# Refining a minibinder against a Nitrospira MazF protein

The target is a MazF family protein from an unclassified Nitrospira, annotated as a transcriptional regulator. Its binding site combines an exposed strand, a hydrophobic patch, a pair of aspartates and the end of the C-terminal helix.

Target sequence, possibly one domain of the protein: MFQPCEVVLLPFPFSDLSSTKRRPALILRSLETYGDIVALAVTSRSGHPAGVPLESVDFELGSLPKLSWVRCDQLHTFDQSLILGRIGKLTPEAYRRVLKAVCSGLGCVGGS

Starting binder, 75 residues: MKKEKRYFITAWLYKEEGKNFDEKELEKIVDEFFKERKASEEEKKRQLDNLKETNNFLKELGVKGKIKVKIEEIN

A model of the two together, with the target as the first chain:
């Protein structure tokens, strides 16, 4: 069973579902009824306005080979059977930082 | 040889004005996506339950308003 905070490998980028280029994704939740996954894209491209950087200190398990960012402005839901494998797991602190950024990227009540 | 399982992916893209989705609005999204597609009742129910559960997750995070949703089939 896949858990929140885990970084996994997908057979395609969310930006182009027909691509065969493998891309990492950060799991936010496994949905209860079917076990489908809610995730955010992880990219090695800098400069994305809603990007949260991931450094080696942010992983409690595993790592990514390049400096990477979590895109916090779009969520994706998909069948967990599409996941090719596990790459690593973020620390709880890094994960909480991402969740705060998701709220900002998608829009939260009251702003703050 | 033949691939039997169909895969769908749902993107939640950006906030639109208004209140959070209610269940009837989510049903409409699923119905519109499958309007011209042959799909089993299980496939439709899976997508609807995914929308409901994801919408609830967004509410838990404090996201307010409708988030534009796009369902796509993976080939």
């Amino acid at each position: 069973m896949f858990q929140p905070c885990e970084v996994v490998l997908l057979p395609f980028p969310f930006s182009d579902l027909s691509s065969t280029k493998r891309r990492p994704a950060l799991i936010l939740r496994s949905l209860e009824t079917y076990g489908d996954i809610v995730a955010l894209a992880v990219t090695s491209r800098s400069g994305h306005p809603a990007g949260v950087p991931l450094e080696s200190v942010d992983f409690e398990l595993g790592s990514l080979p390049k400096l990477s960012w979590v895109r916090c402005d779009q969520l994706h839901t998909f069948d967990q059977s599409l996941i090719l494998g596990r790459i690593g797991k973020l620390t709880p602190e890094a994960y909480r930082r991402v969740l705060k950024a998701v709220c900002s990227g998608l829009g939260c009540v009251g702003g703050s | 040889m033949k691939k039997e399982k169909r895969y769908f992916i749902t993107a939640w893209l950006y906030k639109e004005e208004g209140k959070n989705f209610d269940e009837k609005e989510l049903e409409k999204i699923v119905d519109e996506f499958f309007k011209e597609r042959k799909a089993s009742e299980e496939e439709k129910k899976r997508q609807l339950d995914n929308l409901k559960e994801t919408n609830n997750f967004l509410k838990e995070l404090g996201v307010k308003g409708k988030i534009k949703v796009k369902i796509e089939e993976i080939n």

The binder lays its first strand along target L75 to T77, while its second helix runs from target D36 and D79 past L31 toward L99. All structures and binding effects here are computed, not measured, and may be mistaken. Each variant is compared with the parent, the best design so far, and its swaps are kept only if it becomes the new parent.

## The second helix and its adjoining loop

L58→V/L61→S is expected to reduce affinity. In the parent, these helix leucines rest against target L75 and L99, respectively. The shorter valine only grazes L75 and serine loses L99, suggesting a cost to thinning this hydrophobic surface.

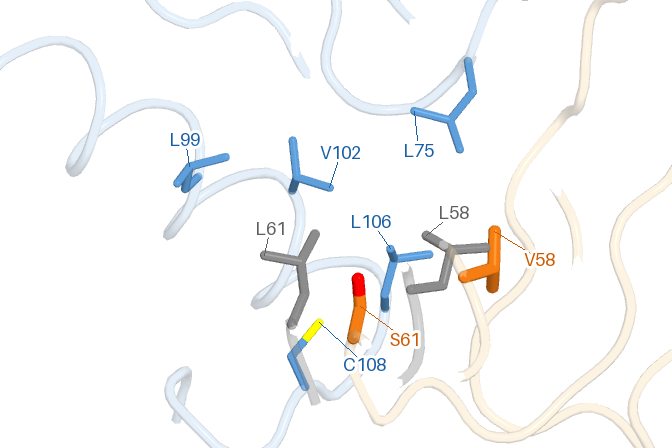
L58→V/L61→S near target L75 and L99, with old side chains gray, new ones orange and target residues blue. Dashes in these pictures mark polar contacts in a single prediction; the description keeps to bonds found in a majority of the models.

A11→G/E36→K/N50→Y is expected to reduce affinity sharply. On the helix, tyrosine keeps N50's hydrogen bond to target D36 but loses its contact with L31. Glycine may also loosen the first strand, while binder position 36 stays off the interface.

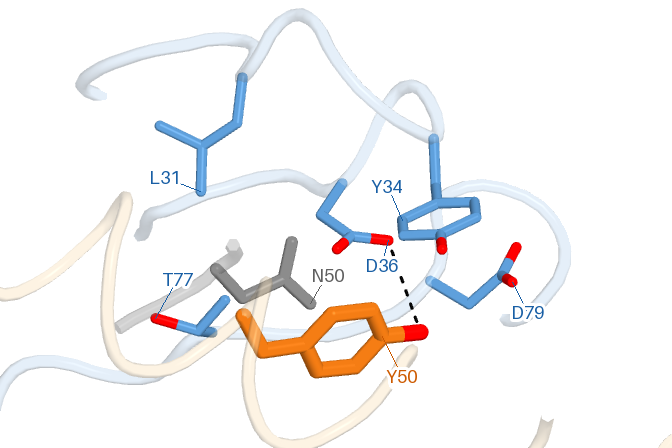
N50→Y beside target L31, D36 and T77.

R46→K/L61→I is expected to enhance affinity, and this variant becomes the parent. Lysine preserves arginine's salt bridges to target D36 and D79 and its contact with Y34. At the helix's other end, isoleucine meets target V102 where leucine met L99. Either residue might fit better, but their contributions cannot be separated.

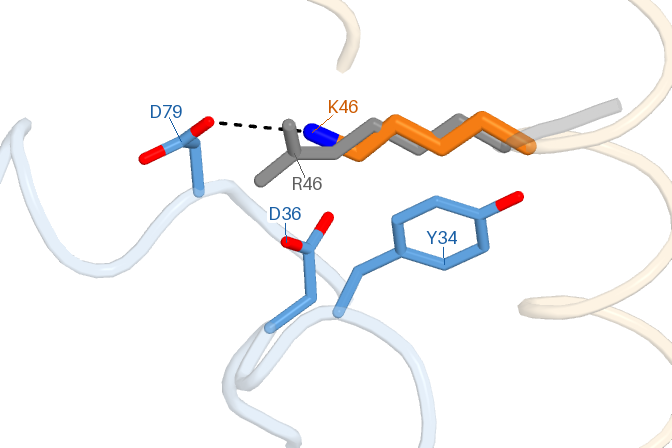
R46→K with target Y34, D36 and D79.

With A11→V/E16→K/V63→F, predicted affinity is about unchanged. Binder V11 forms a backbone hydrogen bond with target L75, loop residue 63 trades target L106 and C108 for C103, and position 16 remains unengaged. The binder settles differently, and gains may offset losses.

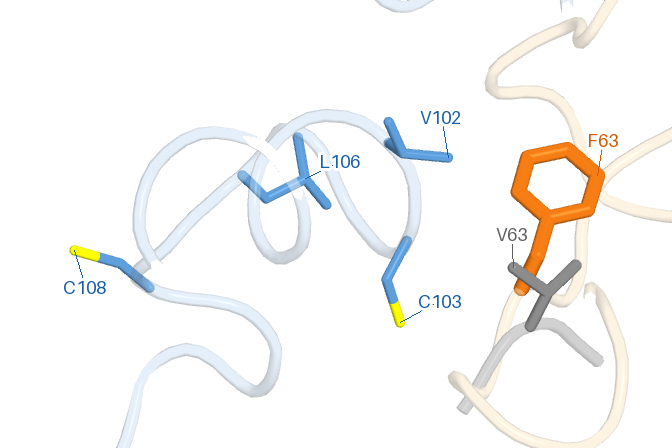
V63→F among target C103, L106 and C108.

## Along the helix and beside the aspartate pair

A large reduction in affinity is expected from L13→S/E53→L/I74→R. Leucine at helix position 53 still touches target L31 but cannot make glutamate's hydrogen bonds to T33 and the backbone of E32 and T33. The other swaps give up packing against target Q74 and F12, so the damage may be shared.

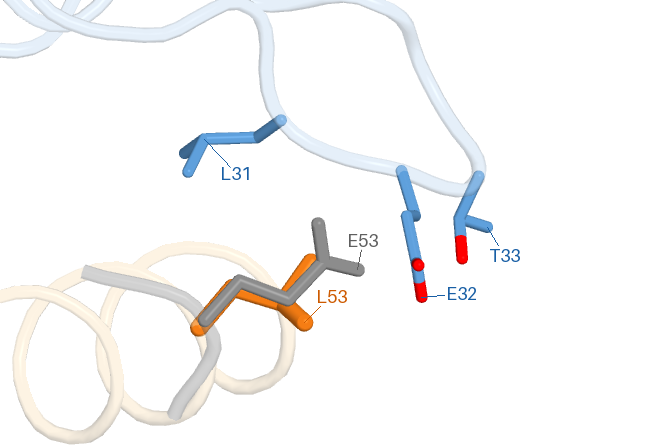
E53→L next to target L31, E32 and T33.

Y7→K/K46→Y/E60→K is expected to reduce affinity greatly. Binder Y46 hydrogen-bonds to target D36 but, being neutral, forfeits both salt bridges. K60 loses the bridge to target R29, whereas K7 retains contact with target S81 and L82. Lost charge pairing is a plausible cause.

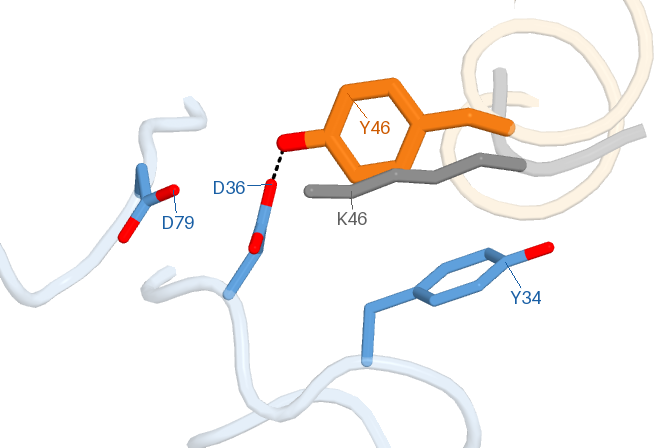
K46→Y alongside target Y34, D36 and D79.

For E17→K/K46→R/N50→T, the prediction is reduced affinity. Arginine keeps the aspartate bridges, and binder position 17 lies off the interface. Threonine still bonds to target D36 but lacks asparagine's contacts with L31 and T77, so N50 may fill this polar spot better.

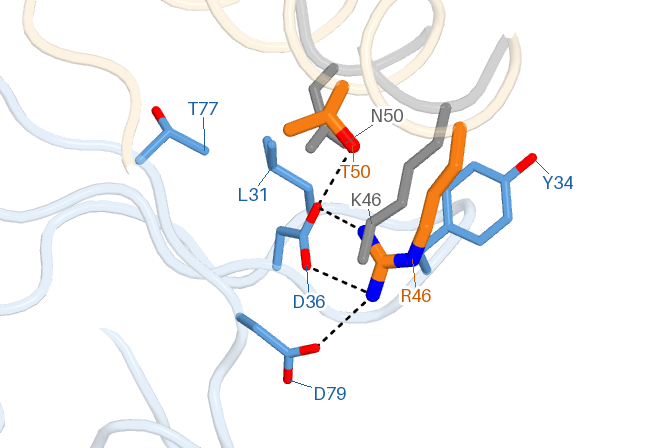
N50→T/K46→R with target L31, D36, T77 and D79.

K15→E/K46→W/D49→N is expected to reduce affinity. Tryptophan lies against target Y34 and D36 without lysine's salt bridges, and binder E15 lets go of target G107. On the helix, N49 adds contact with target T33, but neighbouring N50 loses packing, perhaps disturbed by the bulky ring.

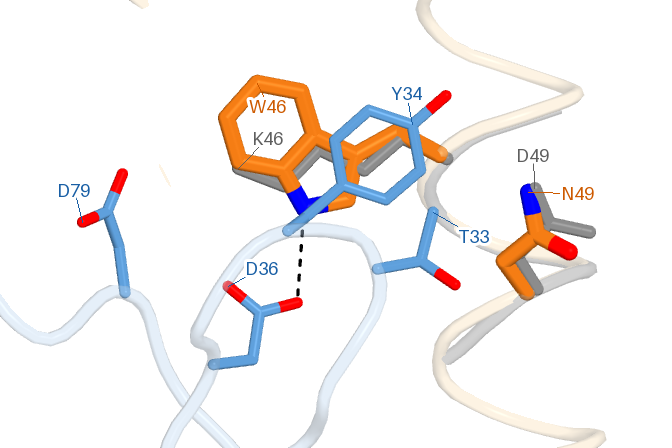
K46→W/D49→N near target T33, Y34, D36 and D79.

## The first strand and the neighbouring helix

K5→F/Y14→D/K64→R is expected to reduce affinity substantially. Phenylalanine cannot reproduce binder K5's salt bridge to target D79 or its hydrogen bond to S81. D14 loses tyrosine's faint contacts, including one with target D73, which might repel it. Binder R64 reaches target V109, but the whole binder is repositioned, making blame hard to assign.

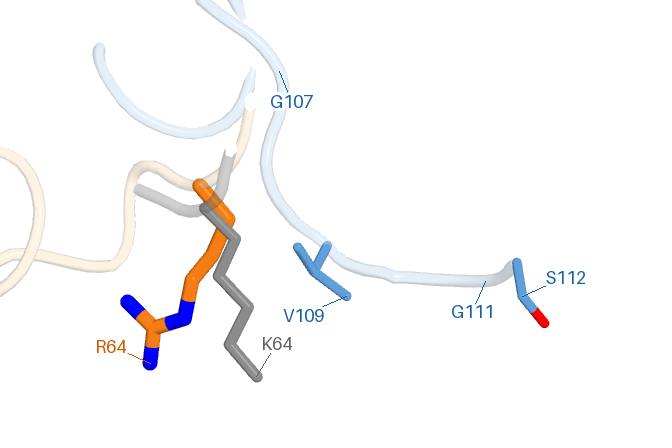
K64→R by target G107, V109, G111 and S112.

F8→M/A11→V leaves expected affinity much the same. In the first strand, flexible methionine settles against target H76 and F78, where phenylalanine only skimmed the surface, and V11 bonds to the backbone of target L75. Binder K5 and Y7 meanwhile lose contacts with target D79 and S81, possibly cancelling the benefit.

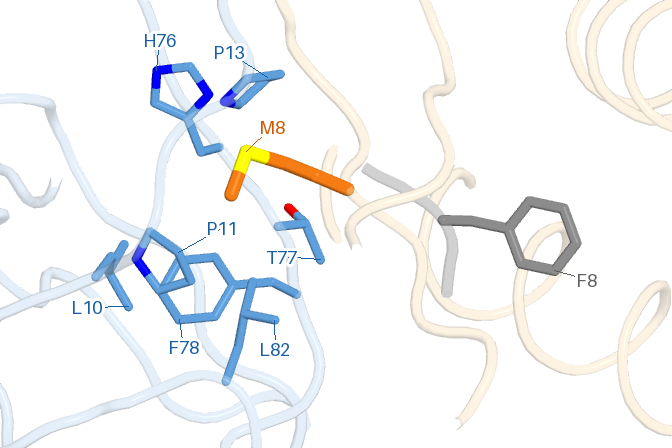
F8→M near target H76, T77 and F78.

Reduced affinity is expected with D49→G/E53→R. Arginine gains a salt bridge to target D36 but abandons the hydrogen bonds to E32 and T33. Glycine loses target Y34 and may destabilize the helix. A new salt bridge does not necessarily repay such losses.

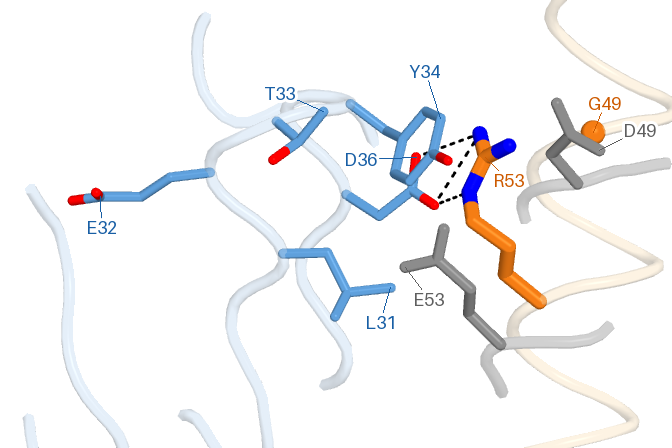
E53→R/D49→G beside target E32, T33, Y34 and D36.

W12→Q/E53→L/K64→R is expected to reduce affinity. Strand position 12 exchanges its backbone bond and packing with target L75 for hydrogen bonds to D73 and Q74 as the binder moves. Binder R64 finds no lasting partner, and L53 again lacks the bonds to target E32 and T33, a likely contributor.

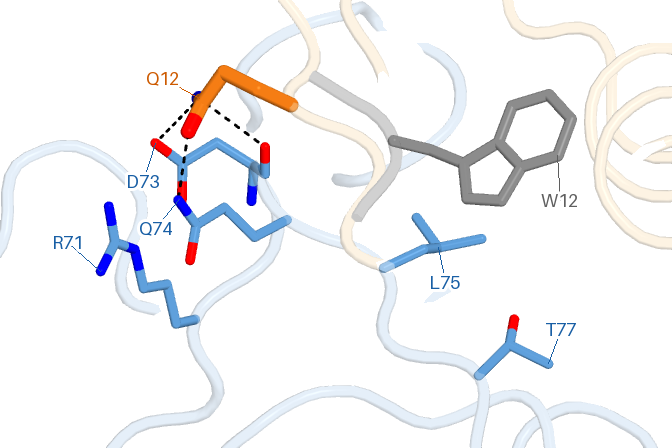
W12→Q with target D73, Q74 and L75.

The pair E53→K/I61→L is expected to reduce affinity steeply. Lysine keeps a hydrogen bond to target T33 but loses those to the backbone, plausibly because it cannot accept them as glutamate does. Leucine also loosens the helix's hold on target V102.

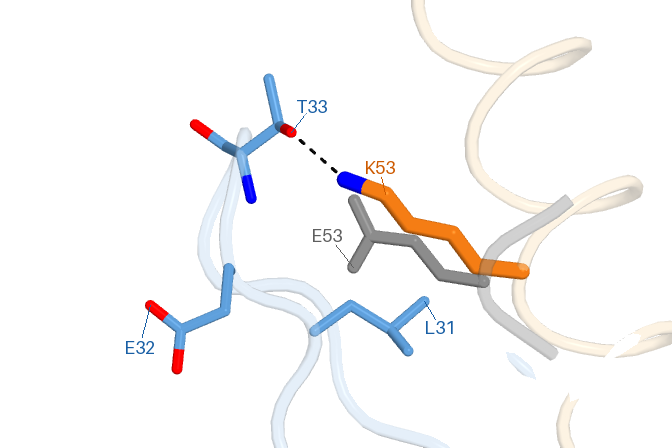
E53→K facing target L31, E32 and T33.

W12→I/K46→R brings a predicted reduction in affinity. Isoleucine touches target Q74 in place of tryptophan's backbone bond and packing with L75, while arginine keeps lysine's partners. The contacts do not clearly single out either swap.

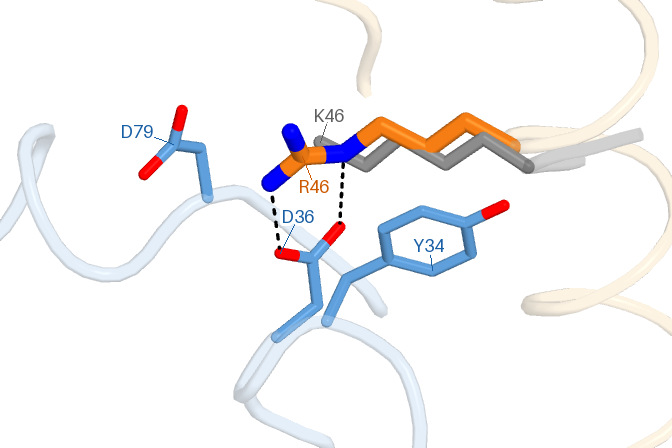
K46→R beside target Y34, D36 and D79.

F8→M/W12→T/I67→Q is expected to enhance affinity, and all three swaps pass into the new parent. Binder M8 now nestles among target F12, F14, L17, H76 and F78. T12 hydrogen-bonds to target Q74, binder I9 pairs with the backbone of target T77, and Q67 releases target L106. Methionine brought no net gain alongside V11, so its value may depend on its neighbours, perhaps the strand-friendly threonine. Binder K5 and Y7 lose their contacts with target D79 here too, so these appear dispensable.

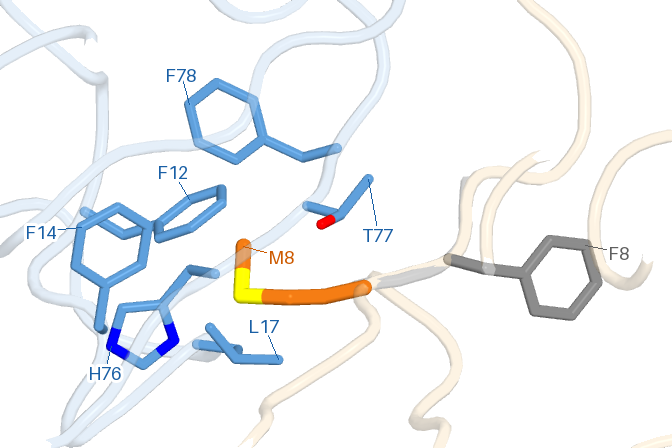
F8→M amid target F12, F14, L17, H76 and F78.

## The helix's charged residues and the hydrophobic patch

K3→E/E53→S/E72→T is expected to reduce affinity. Serine seems too short for the hydrogen bonds to target E32 and T33. In the second strand, position 72 moves from target L17 to P13, and binder M8 loses target F14 and L17. Binder position 3 has no stable partner either way.

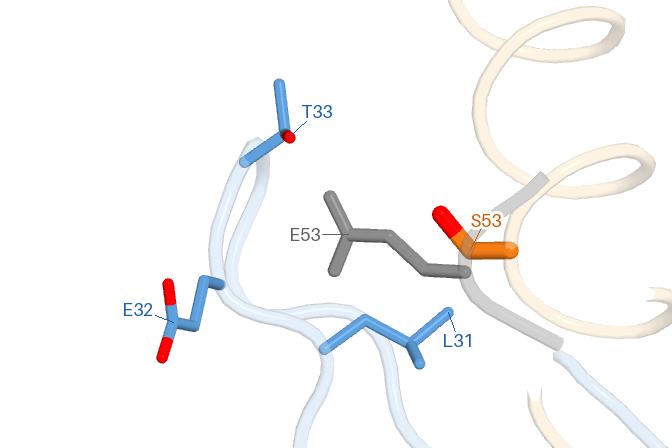
E53→S near target L31, E32 and T33.

Little change in affinity is expected from A11→I/K46→L. Isoleucine preserves the backbone bond to target L75. Leucine retains target Y34 but drops both salt bridges, while binder K3 picks up target D79. A charge at binder position 46 therefore seems optional in this parent, and its loss alone may not explain the earlier aromatic variants.

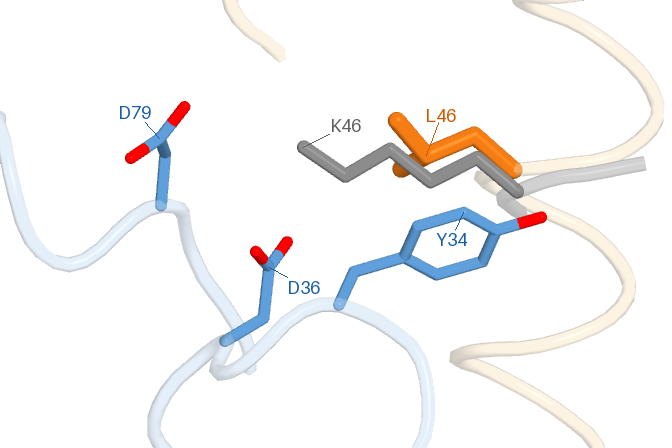
K46→L with target Y34, D36 and D79.

E60→K/K64→E is expected to reduce affinity. Binder position 64 only brushes the target's tail before and after. The likelier cause is on the helix, where K60 replaces a salt bridge to target R29 with a like charge.

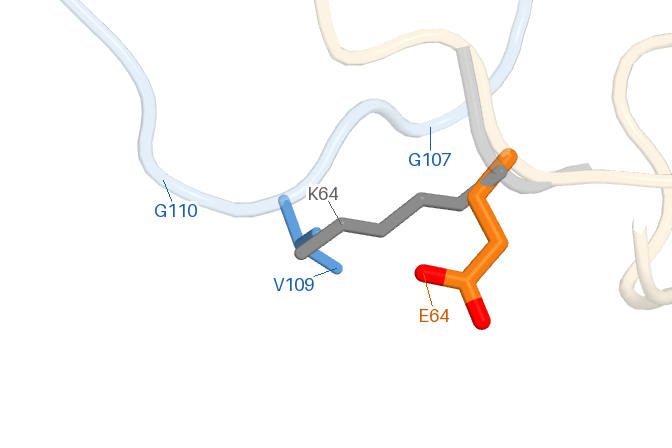
K64→E near target G107, V109 and G110.

For M8→F/A11→E/K15→L, a large reduction in affinity is predicted. The rigid phenylalanine fails to occupy methionine's hydrophobic niche, E11 loses the backbone bond to target L75, and L15 leaves target G105 and L106. The strand appears to lose support along its length.

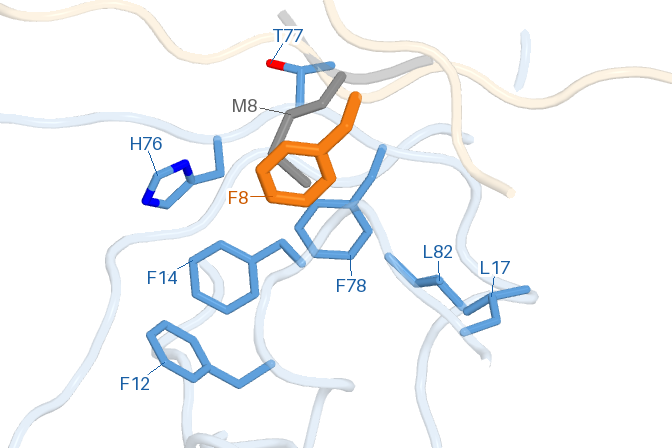
M8→F by target F12, F14, L17, H76 and F78.

## What this target wants from a binder

The best design carries F8→M/W12→T/R46→K/L61→I/I67→Q, which together are expected to enhance affinity greatly over the start.

Final sequence: MKKEKRYMITATLYKEEGKNFDEKELEKIVDEFFKERKASEEEKKKQLDNLKETNNFLKEIGVKGKQKVKIEEIN

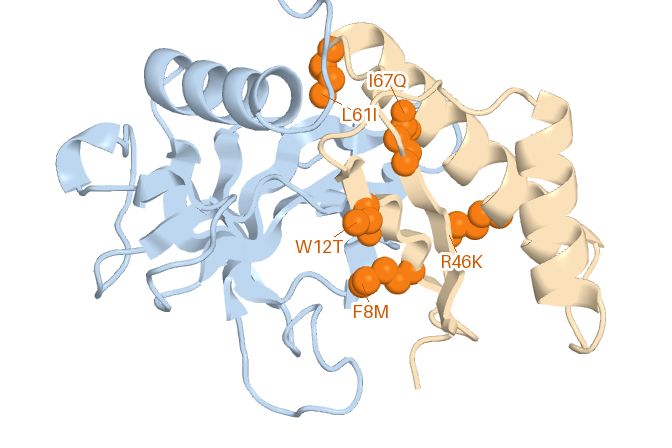
The final complex, with the target pale blue, the binder pale orange and side chains that differ from the start as orange spheres.

The predictions favor a first strand whose backbone at positions 9, 11 and 13 pairs with target T77, L75 and D73. They favor flexible, hydrophobic M8 in the patch around target F12 and F78, combined with small, polar T12 beside target Q74. Binder position 11 tolerates alanine, valine or isoleucine, whereas glycine and glutamate appear only in variants predicted to bind far more weakly.

On the helix, the preferred residues are E53 to hydrogen-bond with target E32 and T33, N50 to fit against target D36 and T77, and acidic E60 opposite target R29. Hydrophobic F57 and L58 cover target L75. Isoleucine is favored at binder position 61, though it makes no firm contact in the final model. Lysine suits position 46 beside the target's aspartates, and leucine can be tolerated there.

The predictions argue against replacing binder E53 or N50, reversing the charge at 60, shrinking 58 and 61 together, or placing aromatic rings at 46. Because every variant combines swaps, these preferences are inferences, firmest where different variants point the same way.